# Nanobody design against a bacterial DUF6922 domain-containing protein

The target was a DUF6922 domain-containing protein from bacteria.

Target sequence: MKILNIFKTKKKTLPEYFKTVLWSYDFDKIDPAKDKKTIIINAINYGDLRHWKWLNEFYGKNTVAEVLKKSPGTEIRPRVRNLVSILFSINNFNYEYRSFN

Starting nanobody (VHH), numbered sequentially rather than by an antibody scheme: EVQLVESGGRLVRTGGSLRLSCAASGRTSSLNVVGWFRQAPGKEREVVAAISPSGGKTWHADFVKGRFTISRDNAKNTVYLQMNSLKPEDTAVYYCAAFSMSSRPGSSLDYWGQGTQVTVSS

Computed backbone of the complex, before any changes:
């Protein structure tokens, strides 16, 4: 009995609607596996619920939250912080970039 | 599973106020983030406001900030959208939706209501 080899190509490309949040990048060269932080930060800052739902479906809530928690809090735009914290269950962002000397 | 039913949409004059309700039933203890969305004719559906499960955190889109307020009454399993200073451009079908974001890739649960029509006339 021949097993159908219907393994489809891995989902390695972003949906077209990500072009608007990655305007400063060569979209055809973006790799979701290699460029995870860039994709997440830009989609969070400049995207809408479609982008955020895709991040959750592709990376998972915990991966997205870890990237956001590890990133400088100043990289997350103030107007989206509350929505992001609601959707990804983030209590606090990282603001440890001031040093006193 | 959760069922969501919106109510309160009607015709109002510019400058008027309206409160939409989103009643949840079923396994409401799993009800998580709730958002209000709207879709005007010929346009894509857009997020209007969102509220955390406890009601302690809210978010509003810039185009409604200062005019609309999302709130919830967990004792009644109901989420509200108070809409003030209404404009003709607020005319749309308004939907509530509940999201259970998954920690695993490829898995999300979302529930949508059927929508309620809001029409704002001059």
């Amino acid at each position: 009995m021949k097993i159908l080899n219907i393994f489809k190509t891995k989902k390695k490309t972003l949906p077209e609607y990500f072009k608007t949040v990655l305007w400063s990048y060569d979209f055809d060269k973006i790799d979701p596996a290699k460029d995870k932080k860039t994709i997440i930060i830009n989609a969070i800052n400049y995207g809408d619920l479609r982008h955020w739902k895709w991040l959750n479906e592709f990376y998972g809530k915990n991966t997205v939250a870890e990237v956001l928690k590890k990133s400088p809090g100043t990289e997350i735009r103030p107007r989206v912080r509350n929505l992001v914290s609601i959707l990804f269950s983030i209590n606090n962002f990282n603001y440890e970039y001031r040093s006193f000397n | 599973e959760v069922q969501l039913v919106e109510s309160g949409g009607r015709l109002v004059r510019t400058g008027g106020s309206l409160r939409l309700s989103c009643a949840a039933s079923g396994r409401t203890s799993s009800l998580n983030v709730v958002g209000w969305f709207r879709q005007a004719p010929g346009k894509e559906r857009e997020v209007v406001a969102a509220i955390s499960p406890s009601g302690g955190k809210t978010w509003h889109a810039d185009f409604v900030k200062g005019r609309f307020t999302i709130s919830r009454d967990n004792a009644k399993n109901t989420v509200y959208l108070q809409m003030n200073s209404l404009k003709p451009e607020d005319t749309a079908v308004y939907y509530c939706a509940a999201f259970s974001m998954s920690s695993r890739p490829g898995s999300s649960l979302d529930y949508w209501g059927q929508g309620t029509q809001v029409t704002v006339s001059s």

All structures and effects on binding described here came from computational prediction, and none was measured.

## 1. Candidate V33Y

The replacement V33Y put a tyrosine in CDR1 of the binder, where valine had rested against the target's I86 and L87. Predicted binding was reduced, and the starting design remained the baseline. The candidate could not be placed on the target with confidence, so its contacts were unknown. The aromatic ring may have been too large for the space beside these hydrophobic helix residues.

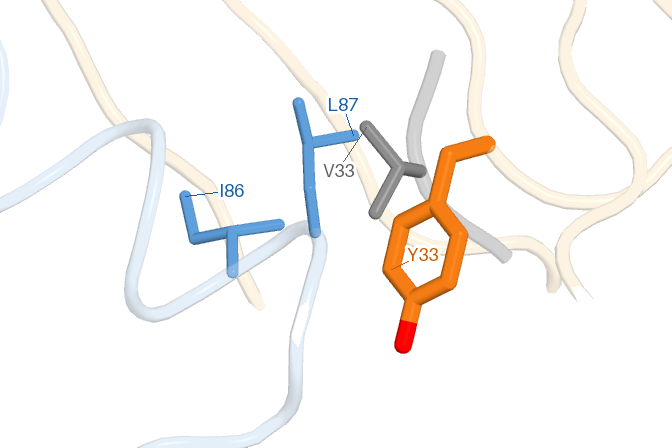
V33Y beside target I86 and L87, with the old side chain in gray, the new one in orange and target residues in blue. Throughout, dashed lines are the polar contacts of just the one model drawn; the text goes by what most predictions agree on, which may be fewer bonds.

## 2. Candidate K57R/M101F/S102G

This candidate combined K57R in CDR2 with M101F/S102G in CDR3. K57 had touched target I86 and hydrogen-bonded to S85 and the backbone of I90. M101 had lain against target N56 and L87, while S102 had shared a backbone hydrogen bond with target K61.

Predicted binding was essentially unchanged, so the baseline stayed. R57 and G102 reproduced the old contacts, and F101 additionally reached target K53 and F88. Either the broader contact was worth little, or another replacement offset it.

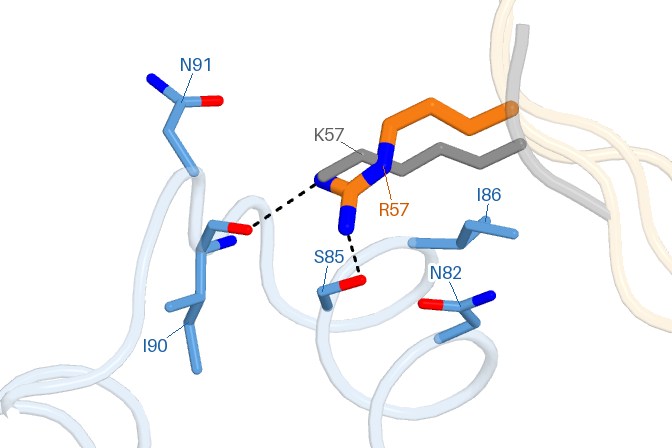
K57R with target N82, S85, I86, I90 and N91.

## 3. Candidate S103H

S103H changed a CDR3 serine that had only grazed the target's G60, K61 and N62. Computed binding went down, and the replacement was dropped. No reliable pose emerged. One possibility is that the rigid imidazole ring fitted poorly against this turn of the target chain.

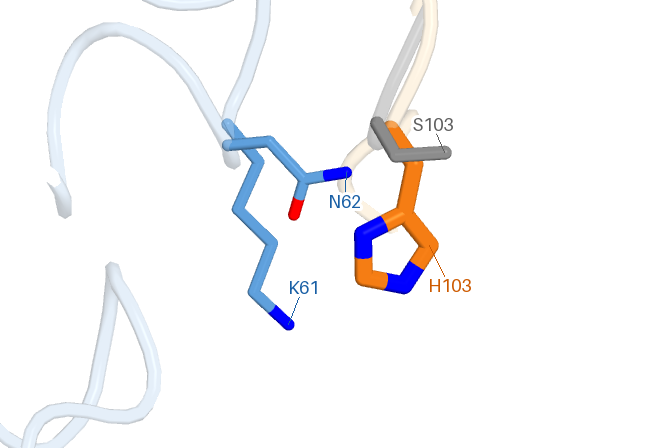
S103H next to target K61 and N62.

## 4. Candidate M101F

M101F was next made alone, at the CDR3 methionine that had contacted target N56 and L87. Predicted binding improved, and this candidate became the baseline.

The phenylalanine kept those neighbours and added target K53 and F88, while binder S103 gained a backbone hydrogen bond with target N62. The ring probably filled the space between the target's helices better than methionine had, meeting both nonpolar side chains and the hydrocarbon stem of K53. Its benefit had apparently been masked in candidate 2.

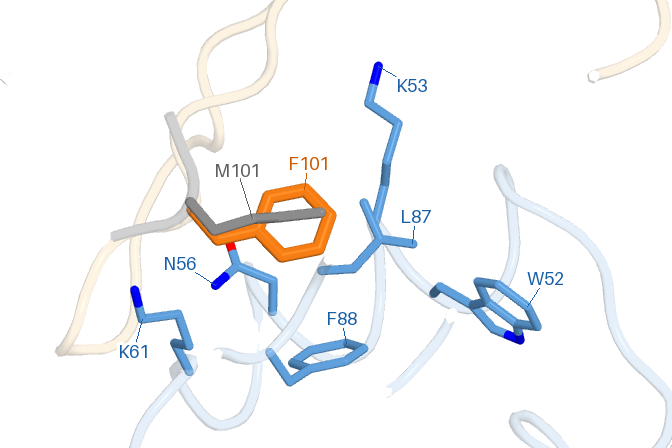
M101F among target W52, K53, N56, K61, L87 and F88.

## 5. Candidate L31I/K57R/S103P

L31I/K57R/S103P altered each CDR. L31 had made no lasting contact with the target, and K57 had touched target I86 and hydrogen-bonded to the I90 backbone. The backbone of S103 had bonded to that of target N62.

Computed binding stayed about level, and none of the replacements was kept. I31 still lacked a steady partner, R57 added a hydrogen bond to target S85, and the backbone at P103 bonded with target K61 and N62. Exposed hydrogen bonds often gain little because they replace bonds to water, which may have been the case here.

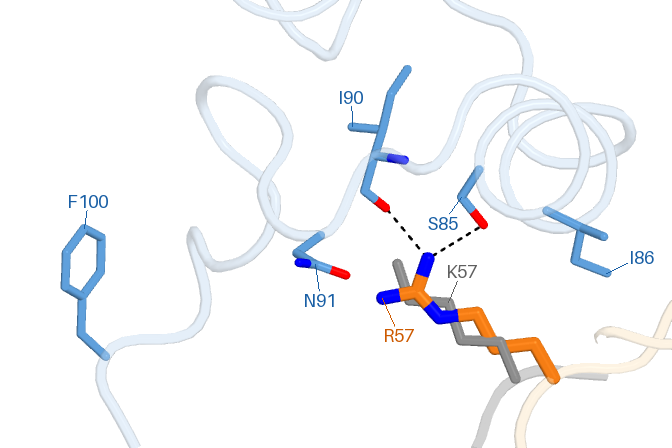
K57R with target S85, I86, I90, N91 and F100.

## 6. Candidate K57R

K57R alone exchanged the CDR2 lysine, which had contacted target I86 and the I90 backbone, for another positively charged residue. There was no appreciable change in predicted binding, and the baseline kept its lysine.

Arginine preserved those contacts and also lay against target S85, hydrogen-bonding to its side chain and backbone. Extra polar contacts at this site seemed to matter little. Since this candidate differed from candidate 2 only at position 102, S102G was the likely reason that the benefit of F101 had been hidden there, perhaps because glycine loosened the loop.

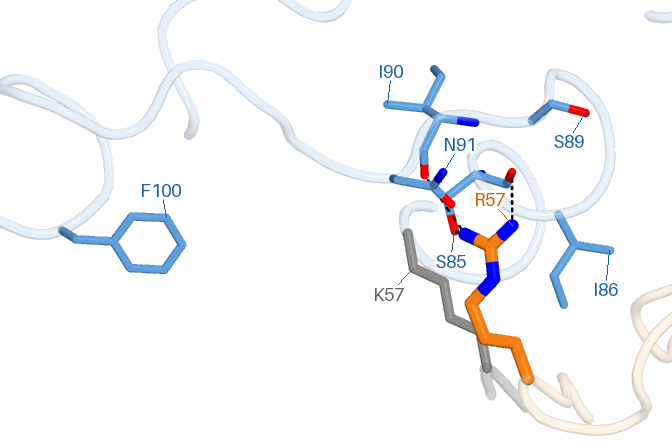
K57R with target S85, I86, S89, I90, N91 and F100.

## 7. Candidate R104H/S107P

R104H/S107P changed CDR3 residues at the margin of the interface. R104 had brushed target N56 and G60, and S107 had just reached target E57. Computed binding went up, and both replacements entered the baseline.

H104 and P107 touched the same residues just as lightly, but the backbone of binder S108 gained a hydrogen bond to target E57. Proline restricts backbone rotation and may have steadied the loop, while losing arginine may have eased repulsion from a lysine-rich target. Neither replacement was tested alone, so neither could be given the credit.

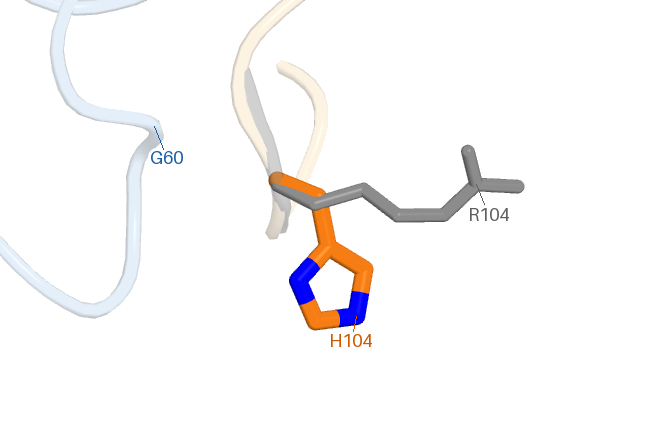
R104H near target G60.

## 8. Candidate S103D

S103D introduced a negative charge at the CDR3 serine, whose backbone by now bonded to the backbones of target K61 and N62. Predicted binding was about the same, and the baseline stood.

Aspartate retained those bonds, formed a salt bridge with target K61 and leaned on N62. The cost of stripping water from the charged groups may have cancelled their attraction.

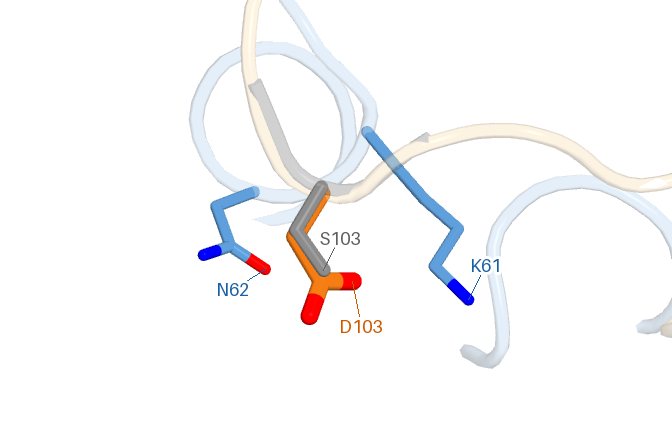
S103D beside target K61 and N62.

## 9. Candidate S103Q/G106K/L109D

The replacements S103Q/G106K/L109D all lay in CDR3. S103 had made backbone hydrogen bonds with target K61 and N62, G106 had done so with target E57, and L109 had had no regular partner. The combination improved predicted binding and was carried forward as the baseline.

Q103 lay against target G60 and N62 and hydrogen-bonded to the backbone of K61, N62 and T63, as well as to the T63 side chain. Neither K106 nor D109 held a steady contact. The binder also shifted, bringing its framework residue V47 against target D48, L49 and R50. Binder V33 lost touch with target I86, and binder K57 lost its hydrogen bonds to target S85 and I90.

Glutamine's flexible reach and its amide, which both donates and accepts hydrogen bonds, offered a plausible explanation. Its contribution could not, however, be separated from those of the other replacements.

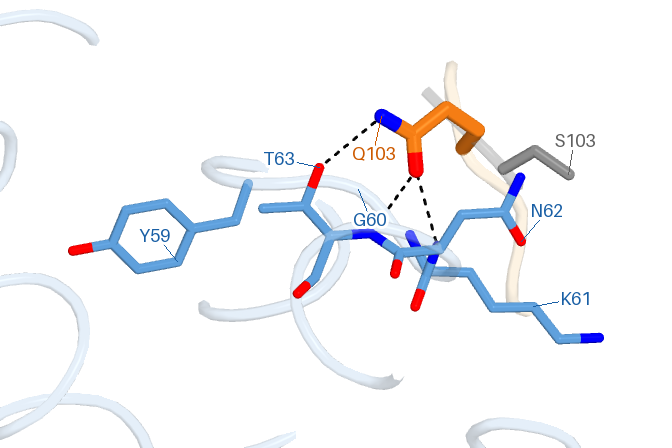
S103Q with target Y59, G60, K61, N62 and T63.

## 10. Candidate K57M/F101Q

K57M/F101Q removed a charge from CDR2 and a ring from CDR3. In the shifted pose, K57 had rested on target N82 and L83, and F101 had sat among target W52, K53, N56, L87 and F88.

Computed binding went down sharply, and the baseline was retained. No trustworthy pose was obtained. Placing a polar amide in the largely hydrophobic site of F101 was the likelier cause, in keeping with candidate 4, although K57M may have contributed.

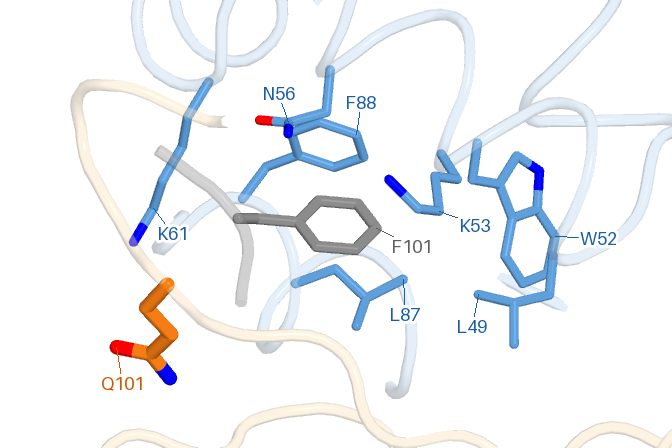
F101Q laid onto the baseline pose, with target L49, W52, K53, N56, K61, L87 and F88.

## 11. Candidate P53V

P53V replaced a CDR2 proline that had made only glancing contact with target I86. Predicted binding was improved, making this the new baseline.

V53 had no persistent contact with the target, so the contacts did not explain the gain. Removing proline's backbone constraint may have let CDR2 settle more favorably.

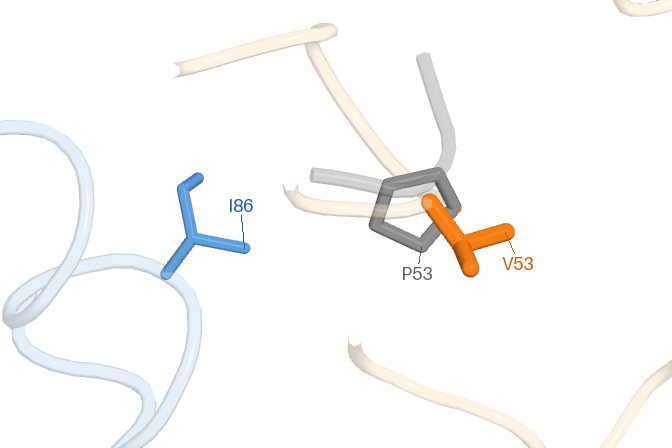
P53V near target I86.

## 12. Candidate V34M/Q103D

V34M/Q103D paired a replacement in CDR1 with one in CDR3. V34 had not engaged the target steadily, whereas Q103 had touched G60 and N62 and hydrogen-bonded along target K61 to T63. The pair reduced predicted binding and was discarded.

M34 likewise found no steady partner. D103 touched and hydrogen-bonded only to target N62, although binder F101 gained contact with target L49. Aspartate, which had been no better than serine earlier, was probably too short to reproduce glutamine's network and also lacked its side-chain hydrogen-bond donor. An effect of V34M on the nanobody's fold could not be excluded.

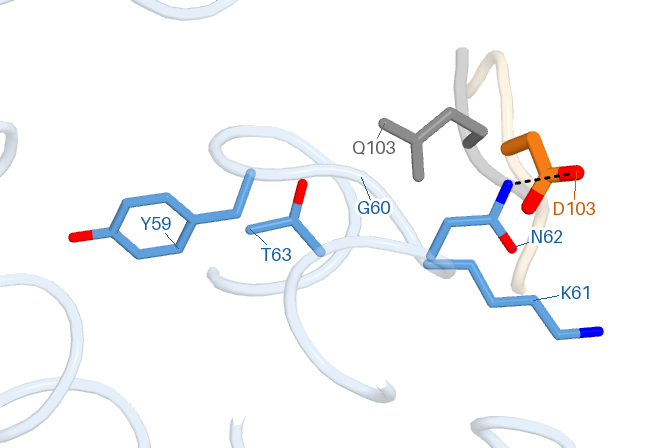
Q103D with target Y59, G60, K61, N62 and T63.

## 13. Candidate T58Y/F99E/F101L

In T58Y/F99E/F101L, the CDR2 threonine had only skimmed target L83. In CDR3, F99 had covered target L49 and K53, and F101 had contacted target W52, K53, N56, L87 and F88.

Predicted binding was greatly reduced, leaving the baseline in place. The candidate had no dependable pose. Losing both phenylalanines probably stripped away much of the nonpolar packing, with glutamate bringing a charge next to target L49 and leucine filling less space at position 101. The loss could not be divided among these replacements and T58Y.

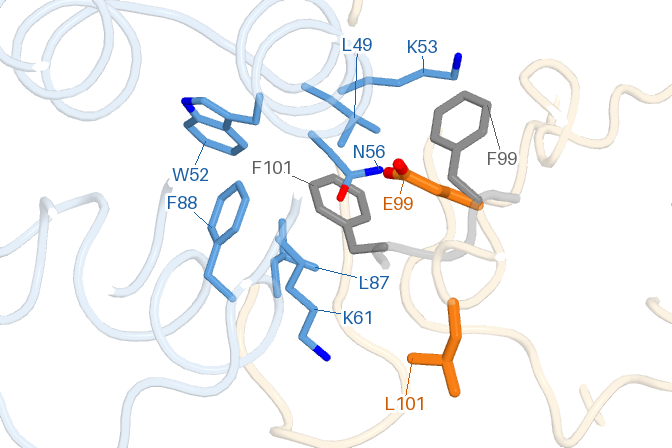
F101L and F99E laid onto the baseline pose, with target L49, W52, K53, N56, K61, L87 and F88.

## 14. Candidate Q103H

Q103H changed only the CDR3 glutamine that had engaged the target from G60 to T63. Computed binding went down by a large margin, and glutamine was kept.

H103 touched and hydrogen-bonded to target N62 alone. The pose shifted, and binder P105 lost its packing against target N56 and E57, as did binder D110 against target K53. Histidine had now fared worse than both serine and glutamine here. Its ring probably could not follow the target backbone and displaced other parts of CDR3.

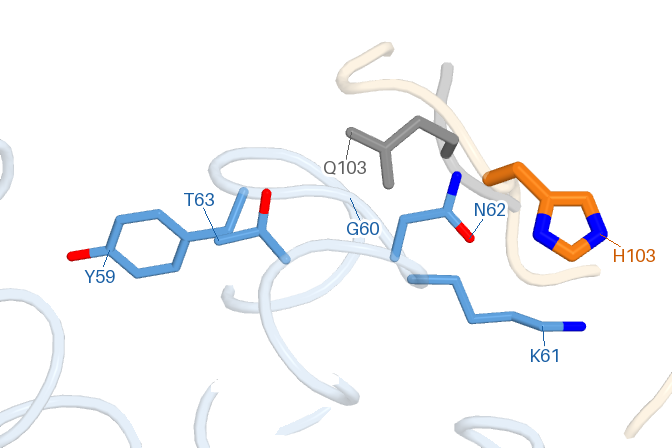
Q103H with target Y59, G60, K61, N62 and T63.

## 15. Candidate K57Y

K57Y placed an aromatic residue in CDR2, where lysine had lain against target N82 and L83. The result was reduced predicted binding, and the baseline did not change.

The binder adopted a different pose, in which Y57 touched and hydrogen-bonded to target R50. This suggested that the ring was poorly accommodated at the lysine's site. The more flexible arginine had been tolerated, though only tested before the shift in candidate 9.

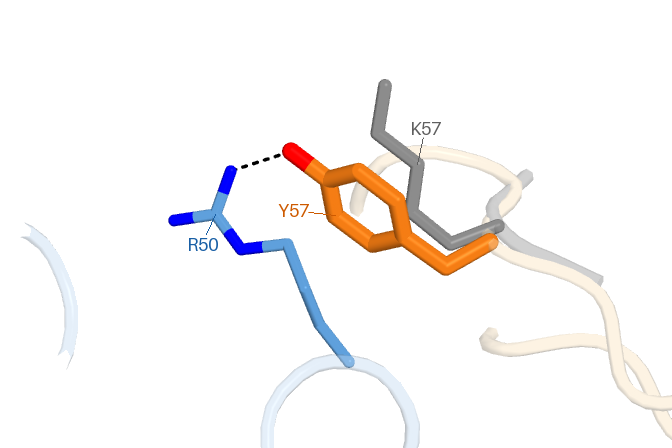
K57Y beside target R50, with the baseline binder laid onto the new pose.

## 16. Candidate V33A/A50G/T58S

V33A/A50G/T58S shortened side chains in CDR1 and CDR2. V33 had pressed against target L49 and L87. A50 had lightly touched target L49 and L83, and T58 had grazed L83.

Computed binding went down steeply, and the candidate was set aside. Only faint contacts remained at these positions: A33 with target L87, G50 with L49 and S58 with L83. Binder V47 also lost contact with target L49. Together, the smaller residues probably left this hydrophobic patch loosely covered, although no single replacement could be blamed.

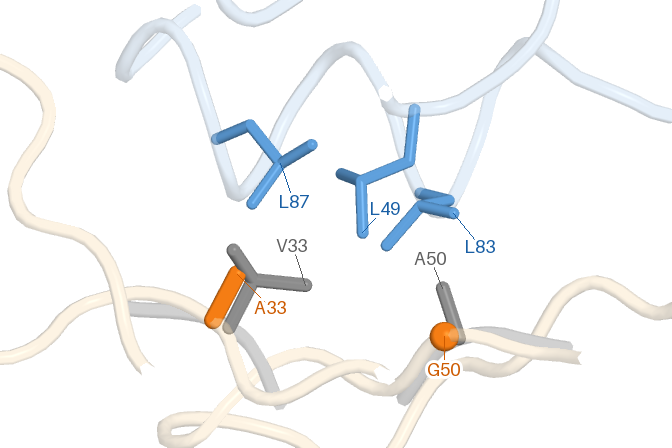
V33A and A50G with target L49, L83 and L87.

## The final design

Candidate 11 was the best overall, with predicted binding greatly improved over the start and a confidently modelled interface. It carried P53V/M101F/S103Q/R104H/G106K/S107P/L109D.

Final sequence: EVQLVESGGRLVRTGGSLRLSCAASGRTSSLNVVGWFRQAPGKEREVVAAISVSGGKTWHADFVKGRFTISRDNAKNTVYLQMNSLKPEDTAVYYCAAFSFSQHPKPSDDYWGQGTQVTVSS

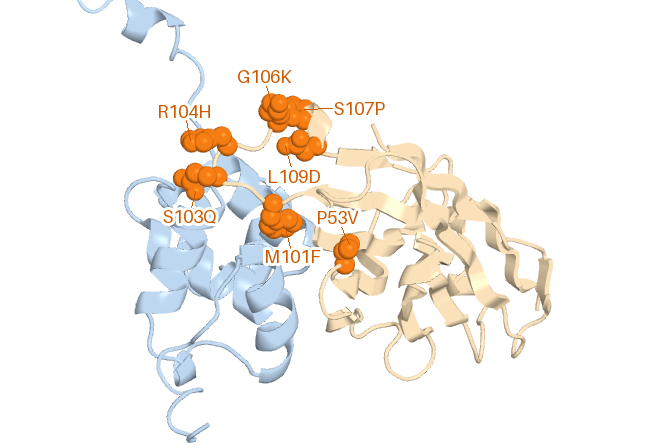
The final complex, with the target in pale blue, the binder in pale orange and side chains that differ from the start as orange spheres.

## What the predictions favored

The predictions favored close nonpolar packing over the target's helical face around L49, W52, L87 and F88. Phenylalanine at binder position 101 had the clearest support. Binder F99 and a medium-sized V33 also appeared important, although much of that evidence came from combined replacements. Binder F37, V47 and W59 extended the packing, and D62 and D110 formed salt bridges with target R79 and K53, respectively, but none of these was varied.

At the target's turn from G60 to T63, the favored design presented a long, neutral hydrogen-bonding side chain, Q103. Valine was preferred to proline at binder position 53, and H104 with P107 was preferred to the original pair, despite little direct contact. K106 and D109 arrived with Q103, so their separate value remained unknown.

The predictions argued against histidine at binder position 103 and tyrosine at 33 or 57. They also disfavored combinations that removed the CDR3 phenylalanines or shrank the residues facing target L49, L83 and L87. Added polar contacts were not sufficient in themselves, since neither the extra hydrogen bonds of R57 nor the salt bridge of D103 raised computed binding.